The target is 26S proteasome non-ATPase regulatory subunit 13.

Target sequence: LYFLAPFIQKRDNSEIINPLSLVEIILHVARQMPEPITTITFLEKTKEKVKISEEAVILCKTTIGSLKLDINDLPATKKLIEEVEEILNNLPGVTSVHGRFYDLSSKYYRIVGNHAFYYKDALRYLGCVEAKDLPEAEQQERAFTLGLAGLLGEGVYNFGELLMHPVLESLRNTDKQWLIDTLYAFNAGNVEKFQALKTAWGQQ

Starting minibinder sequence: SREEYRQMLKQMIDQIQDGFIDALLAQDKEGREQYIEAAKMVRDAIPPDDKELLHETDEVILMGEKLHKVFN

Predicted starting complex, target first:
Amino acid sequence: LYFLAPFIQKRDNSEIINPLSLVEIILHVARQMPEPITTITFLEKTKEKVKISEEAVILCKTTIGSLKLDINDLPATKKLIEEVEEILNNLPGVTSVHGRFYDLSSKYYRIVGNHAFYYKDALRYLGCVEAKDLPEAEQQERAFTLGLAGLLGEGVYNFGELLMHPVLESLRNTDKQWLIDTLYAFNAGNVEKFQALKTAWGQQ
Amino acid sequence: SREEYRQMLKQMIDQIQDGFIDALLAQDKEGREQYIEAAKMVRDAIPPDDKELLHETDEVILMGEKLHKVFN
């Protein structure tokens, strides 16, 4: 029952590749292509051939959205984000493609200037990865942009999730320490500390 | 006509891309090689002054060759 040797022999060189793995390889090669159009065409065709795998379809759509964003096709990017988000909302759990999607959607919202949606989806992205696996410069950039978006985002009042996230440590003891202090002051409602920070920023 | 010929070549490239993806899915090394060769044969039939179609076809061949290398 648990010994699959007969099945392995019957399936060796004739097995089809895992659809998600195929899309991952297409992504790897796409980074080497001079222009995105051929990659978009390949992904559109691949998407139609891998429909048995919902994750492969999601990754195809997310990658096409990223390529459309790179060529500044914001309407096409938005449409793909909405399609993928609907699919993801119907899935029972977090999968490997969720992080890829939130990276795209957060980048889109940063470009269009929707700070609250950026904050939400950038935090979701950080929930899908280990901060230590990101290069230090990327940790610093993400933490800084995320902190600013939290302070600037309409309707964002609770910073507890960001304040507990390891990525924020990348800003400690840098010229951006003030952002950490500001986030703590707003989250705690510390009037005295906020007034001290306000004085340091502004002229009396 | 010249435009009918151009559209035929584009359709052949489209079908070659489809077949190449099928060969990737099936892990068919010989199929991948055959479709890359077919794309090069189509490239050879493109009029030299059709720089747009030549460029598009060269991009298809380049991507096919890079994918083929990774799968090996």

All structures and binding outcomes here are computed predictions, not measurements.

The first design carries Gln27Gly. Gln27, in a binder loop, hydrogen-bonds to the backbone of target Glu15 and rests against Ile17. The binder with Gln27Gly is a weaker predicted hit than the starting design, which remains the current lead. The variant cannot be placed reliably on the target. Glycine can make neither side-chain contact, and it may also loosen the loop.

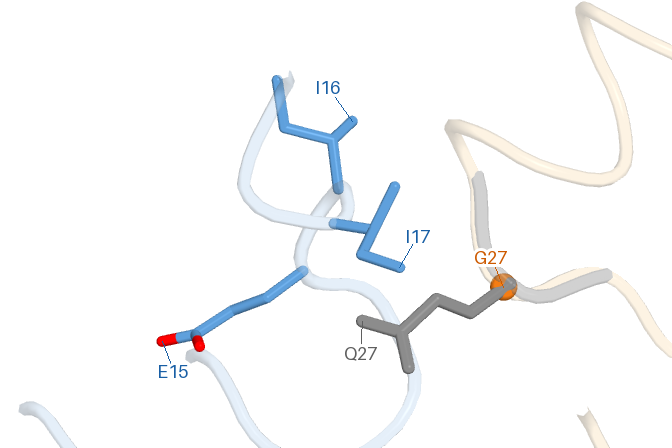
Gln27Gly, laid onto the earlier design's pose, with the old side chain in gray, the new residue in orange and target Glu15, Ile16 and Ile17 in blue. Each close-up shows one of several predicted models, with close polar atoms joined by dashes; the text counts only contacts that most of the models share.

Asp18Ala changes a helix 1 residue that forms a salt bridge with target Lys49. The substitution is expected to weaken the complex and is set aside. Again there is no dependable pose, but losing the charge pair is the simplest explanation.

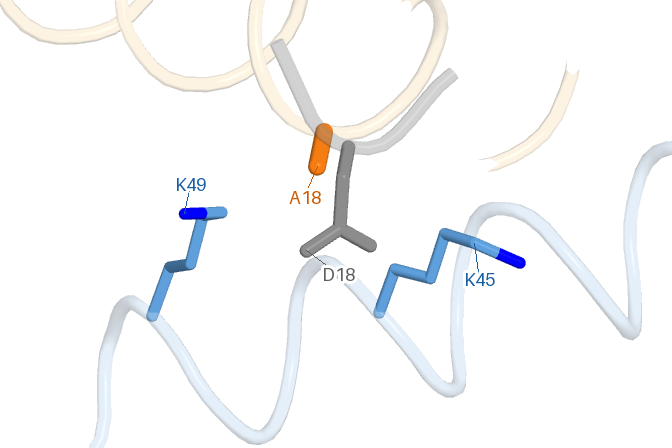
Asp18Ala beside target Lys45 and Lys49.

Lys66Leu sits on helix 3, where the lysine lies against target Val29 and Gln32 and hydrogen-bonds to the latter. Introduced into the binder, it leaves predicted affinity about the same, and the current lead stands. Leucine touches the same residues without the hydrogen bond, and binder His55 gains packing against target Glu35. Nonpolar contact may make up for the lost bond.

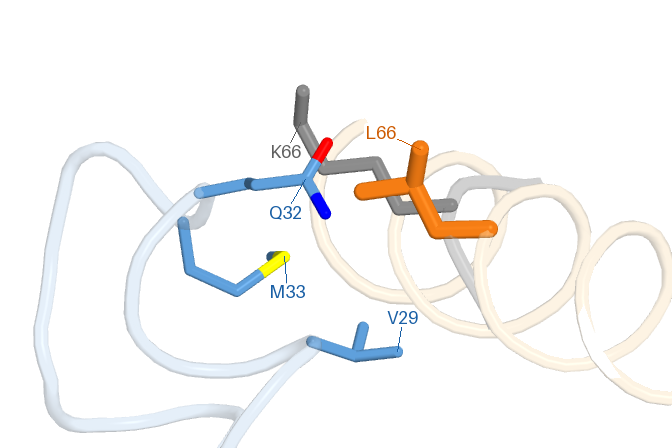
Lys66Leu with target Val29, Gln32 and Met33.

Glu59Gln/Lys66Leu combines that substitution with another on helix 3. Binder Glu59 touches target Pro34 and sits close to the like charge of Glu35. This design is a stronger predicted hit and becomes the current lead. Gln59 contacts target Met33 as well as Pro34, Leu66 lies against Val29 and Gln32, and binder Gln34 and Tyr35 now reach target Phe7. Since Lys66Leu alone makes little difference, the gain probably comes from Glu59Gln, which removes the repulsion while keeping the side chain's size.

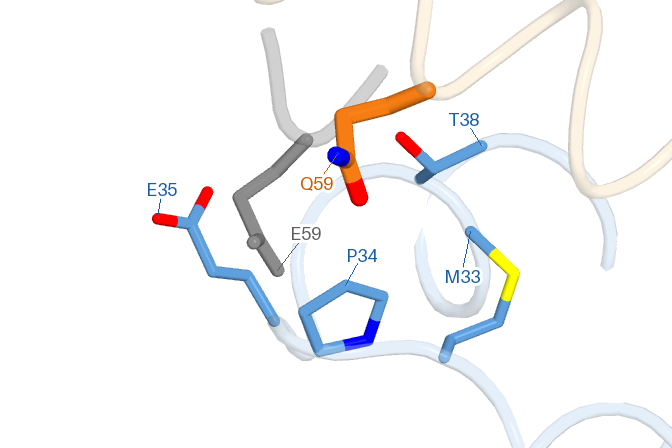
Glu59Gln with target Met33, Pro34, Glu35 and Thr38.

Gln34Phe/Met63Ser alters Gln34 on helix 2, which touches target Phe7, and Met63 on helix 3, which nestles among target Met33, Thr38, Thr39 and Phe42. The pair is expected to weaken the complex and is not kept. Phe34 finds no consistent partner, Ser63 retains only target Met33, and binder Gln17 loses target Phe42. I suspect the space left by the methionine matters most, though neither substitution is tested alone.

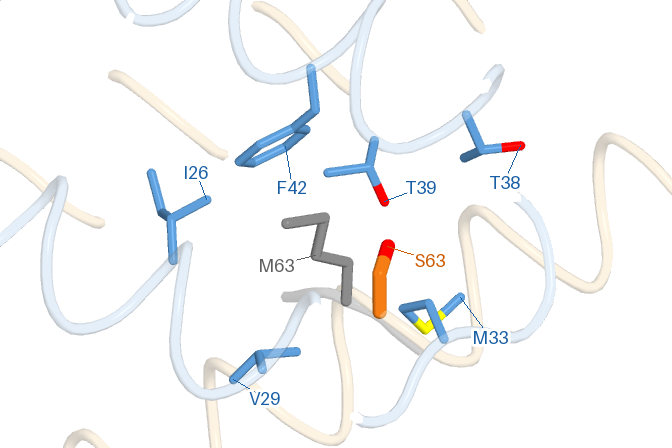
Met63Ser among target Ile26, Val29, Met33, Thr38, Thr39 and Phe42.

Ile21Asn replaces a helix 1 side chain that fits against target Phe42, Lys45, Thr46 and Lys49. Predicted affinity is compromised, so isoleucine stays. Asn21 keeps those neighbors and even hydrogen-bonds to Thr46 and the Phe42 backbone. Elsewhere, binder Leu24 gains target Phe42, while binder Gln17, Leu25 and Gln34 lose target Phe42, Lys49 and Phe7, respectively. The new hydrogen bonds probably do not repay the cost of stripping water from an amide in a site that suits a hydrocarbon.

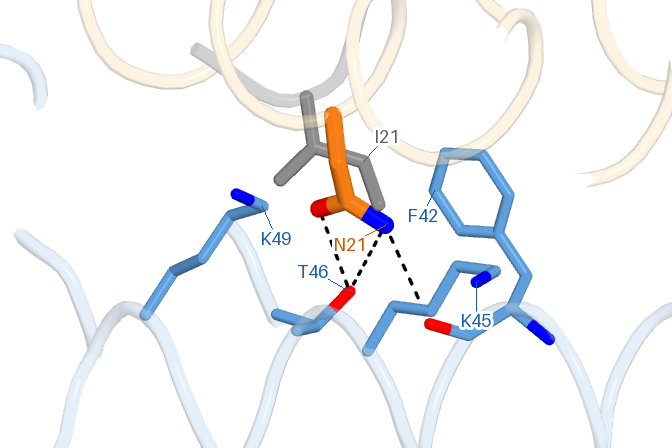
Ile21Asn against target Phe42, Lys45, Thr46 and Lys49.

Ile21Glu/Gln59Phe changes the same isoleucine together with the glutamine that touches target Met33 and Pro34. This binder is a far weaker predicted hit than the current lead and is dropped. Its pose is too uncertain to read contacts from. A partly buried carboxylate at position 21 could be costly despite the nearby target lysines, in keeping with the asparagine result, but the phenylalanine may also contribute.

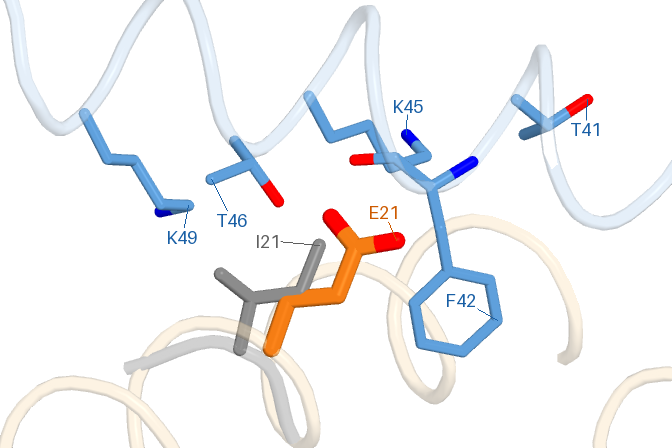
Ile21Glu, laid onto the earlier design's pose, with target Phe42, Lys45, Thr46 and Lys49.

Leu66Gln puts an amide where leucine meets target Val29 and Gln32. It is expected to weaken the complex, and the current lead is unchanged. Gln66 holds only Val29, while binder Tyr35 loses target Phe7 and binder Gln59 loses target Met33. Glutamine presumably offers less nonpolar surface than either leucine or the long stem of the original lysine.

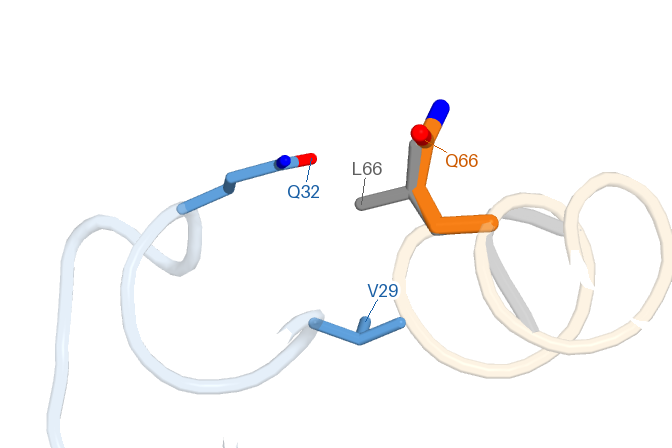
Leu66Gln near target Val29 and Gln32, with the old binder laid onto the new pose.

Leu66Ser places a much shorter side chain at that same contact with target Val29 and Gln32. Computed affinity falls, and leucine is retained. Serine only grazes Val29, and binder Gln34 and Tyr35 both come away from target Phe7. Taken together, the variants suggest that position 66 needs both reach and aliphatic surface.

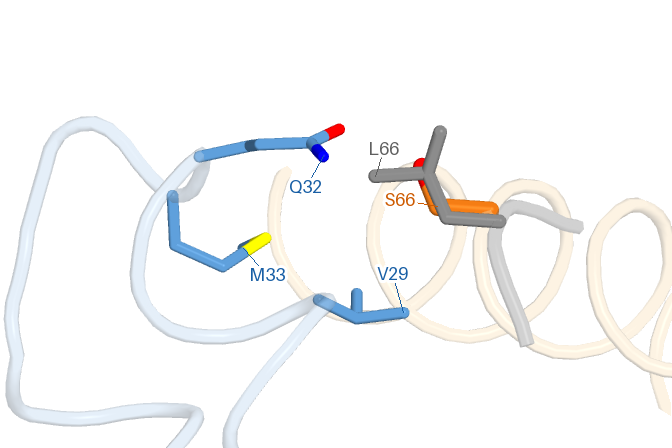
Leu66Ser with target Val29, Gln32 and Met33.

Gln27His/Met63Trp replaces the loop glutamine that contacts target Glu15 and Ile17, and the methionine lying among target Met33, Thr38, Thr39 and Phe42. The design is a far weaker predicted hit and is not carried forward. No trustworthy pose emerges. Tryptophan may be too bulky for the methionine's site, and histidine may miss the backbone hydrogen bond, but the effects cannot be separated.

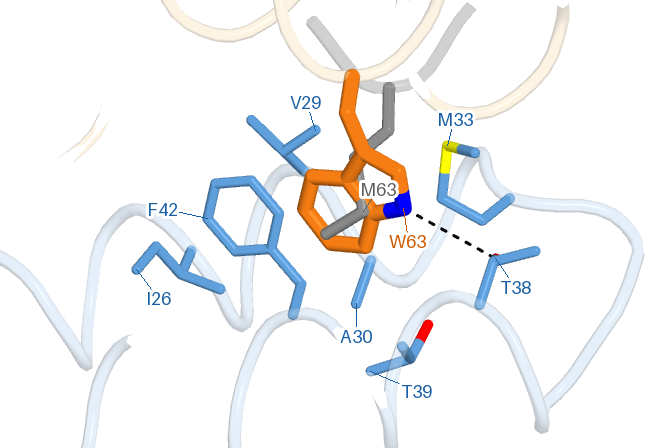
Met63Trp among target Ile26, Val29, Met33, Thr38, Thr39 and Phe42.

Leu24Met changes a helix 1 residue that leans on target Leu22. It is expected to strengthen the complex, and this design becomes the current lead. Met24 keeps Leu22 and extends to target Phe42, although binder Gln34 loses target Phe7. The longer, more flexible side chain may fit better between these hydrophobic residues.

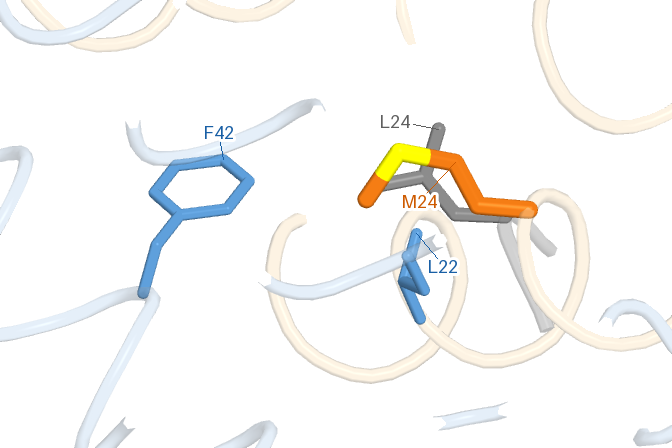
Leu24Met with target Leu22 and Phe42.

Met12Gln lies earlier on helix 1, where the methionine has no lasting contact with the target. Introduced into the binder, it greatly improves predicted affinity and is taken into the current lead. Gln12 settles against target Leu1 and Phe3, binder Ile16 picks up target Leu4, and binder Gln34 regains target Phe7. The gain seems to come from closer engagement of the N-terminal end of the target sequence, though the contacts do not explain why a polar residue achieves this.

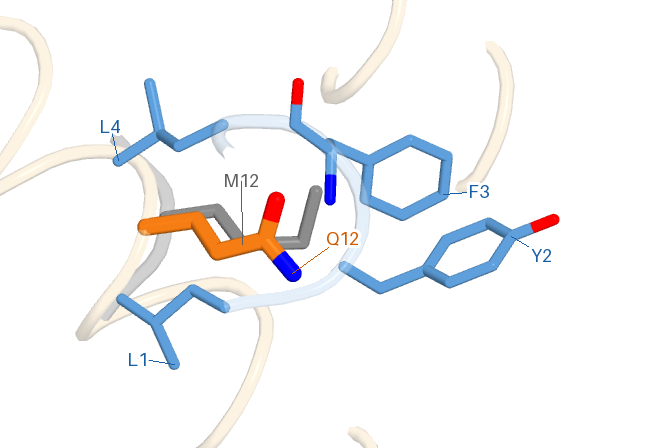
Met12Gln beside target Leu1, Tyr2, Phe3 and Leu4.

Gln34Glu puts a charge on the helix 2 residue that touches target Phe7. The binder is a comparable predicted hit, so the current lead stays. Glu34 makes no persistent contact, and binder Tyr35 also loses Phe7. These contacts come and go between designs and appear to contribute little.

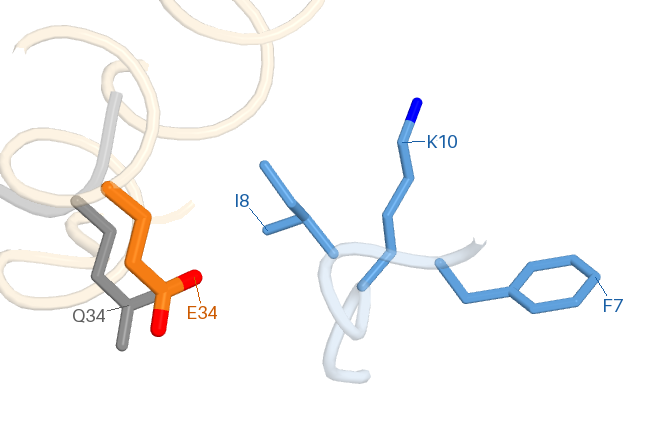
Gln34Glu near target Phe7, Ile8 and Lys10.

Asp22Phe replaces a helix 1 aspartate that lies against target Lys49 and forms a salt bridge with it. The complex is expected to be about as stable as before, and the substitution is not adopted. Phe22 still touches Lys49, while binder Leu25 no longer does. Binder Asp18 now presses against target Lys45 and Lys49 and adds a salt bridge to Lys45, which may compensate for the one removed.

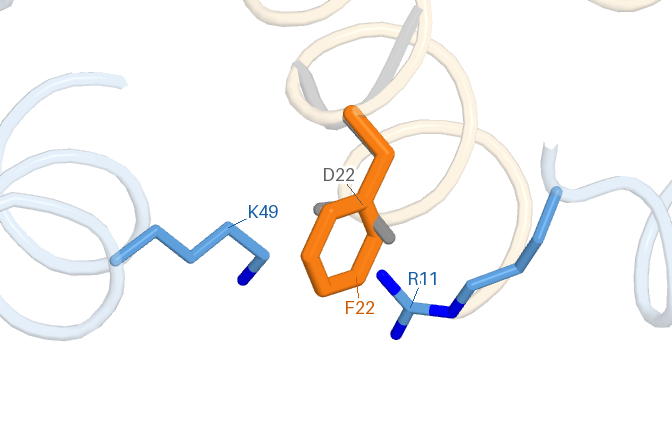
Asp22Phe with target Arg11 and Lys49.

Ile16Leu exchanges isomers at a helix 1 position in contact with target Leu4. Predicted affinity is conserved, and the current lead keeps isoleucine. Leu16 only brushes target Leu4 and Ile8, so the exact fit here is probably not critical.

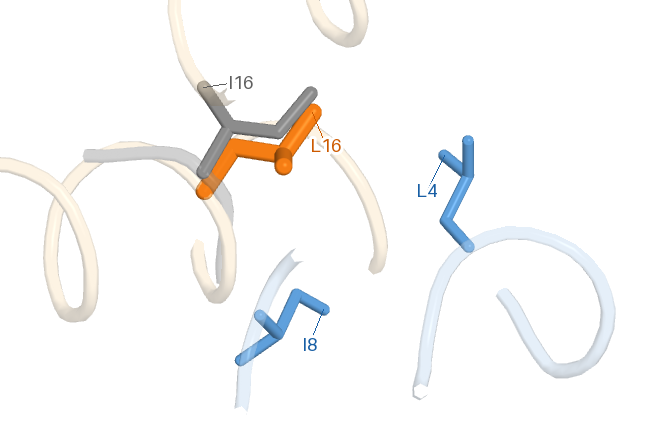
Ile16Leu beside target Leu4 and Ile8.

Gln15Phe/Met24Leu changes helix 1 at Gln15, which touches target Leu4, and at Met24, which in the current lead touches only target Leu22. The design is a comparable predicted hit and is not taken up. Phe15 has no stable contact, and Leu24 keeps Leu22. Methionine's earlier advantage may have faded along with its contact to target Phe42, or the two substitutions may offset each other.

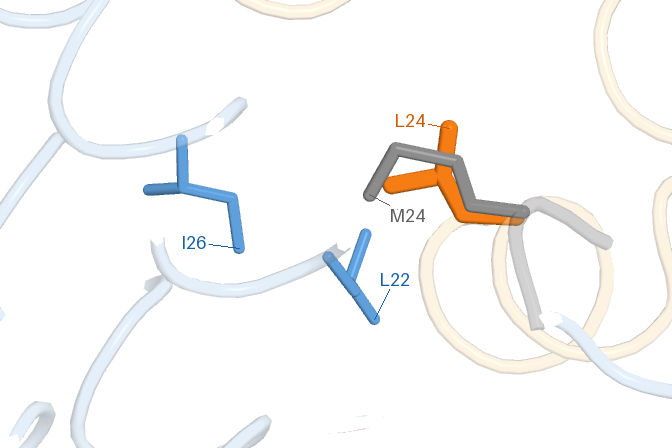
Met24Leu with target Leu22 and Ile26.

Gln12Ile puts a branched hydrophobic residue where glutamine meets target Leu1 and Phe3. It is expected to weaken the complex severely, so glutamine stays. Ile12 does not engage the target, binder Ile16 loses target Leu4, and binder Gln34 and Tyr35 lose target Phe7. Since methionine also makes no steady contact here, glutamine's shape or polarity seems to matter more than hydrophobicity.

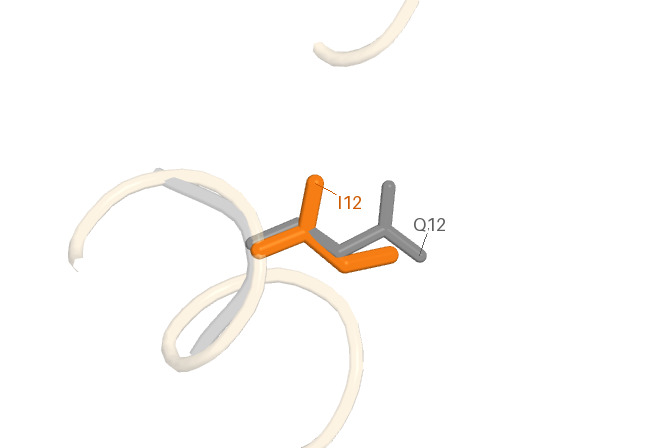
Gln12Ile, with the old binder laid onto the new pose and no target residue near enough to be drawn.

The best design overall is Met12Gln/Leu24Met/Glu59Gln/Lys66Leu. It is predicted to bind far better than the starting design, and its interface is modelled with confidence.

Final sequence: SREEYRQMLKQQIDQIQDGFIDAMLAQDKEGREQYIEAAKMVRDAIPPDDKELLHETDQVILMGELLHKVFN

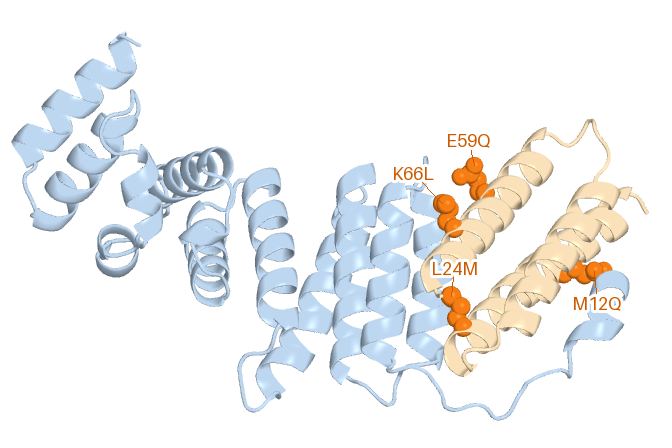
The whole final complex, with the target in pale blue, the binder in pale orange and the side chains that differ from the start as orange spheres.

The predictions favor a binder with a hydrophobic center built from helices 1 and 3. Binder Ile21 fits among target Phe42, Lys45, Thr46 and Lys49, and binder Met63 among target Met33, Thr38, Thr39 and Phe42. Position 24 covers target Leu22 with methionine or, in some settings, leucine, and position 66 needs enough aliphatic surface to meet target Val29 and Gln32. Binder Phe20, Leu25, Leu67, Val70 and Phe71 complete this face in the model, though none is varied.

Around that center, the predictions favor particular polar residues on the binder: Gln12 against target Leu1 and Phe3, Asp18 paired with target Lys49, Gln27 bonded to the backbone of target Glu15, and a neutral Gln59 near target Glu35. Binder positions 16, 22 and 34 appear more tolerant. The predictions argue against polar residues at 21, serine or glutamine at 66, an acid at 59, methionine or isoleucine at 12, and cutting back the side chains at 18 or 27. Much smaller or larger residues at 63 also look unfavorable, although that evidence comes only from paired substitutions.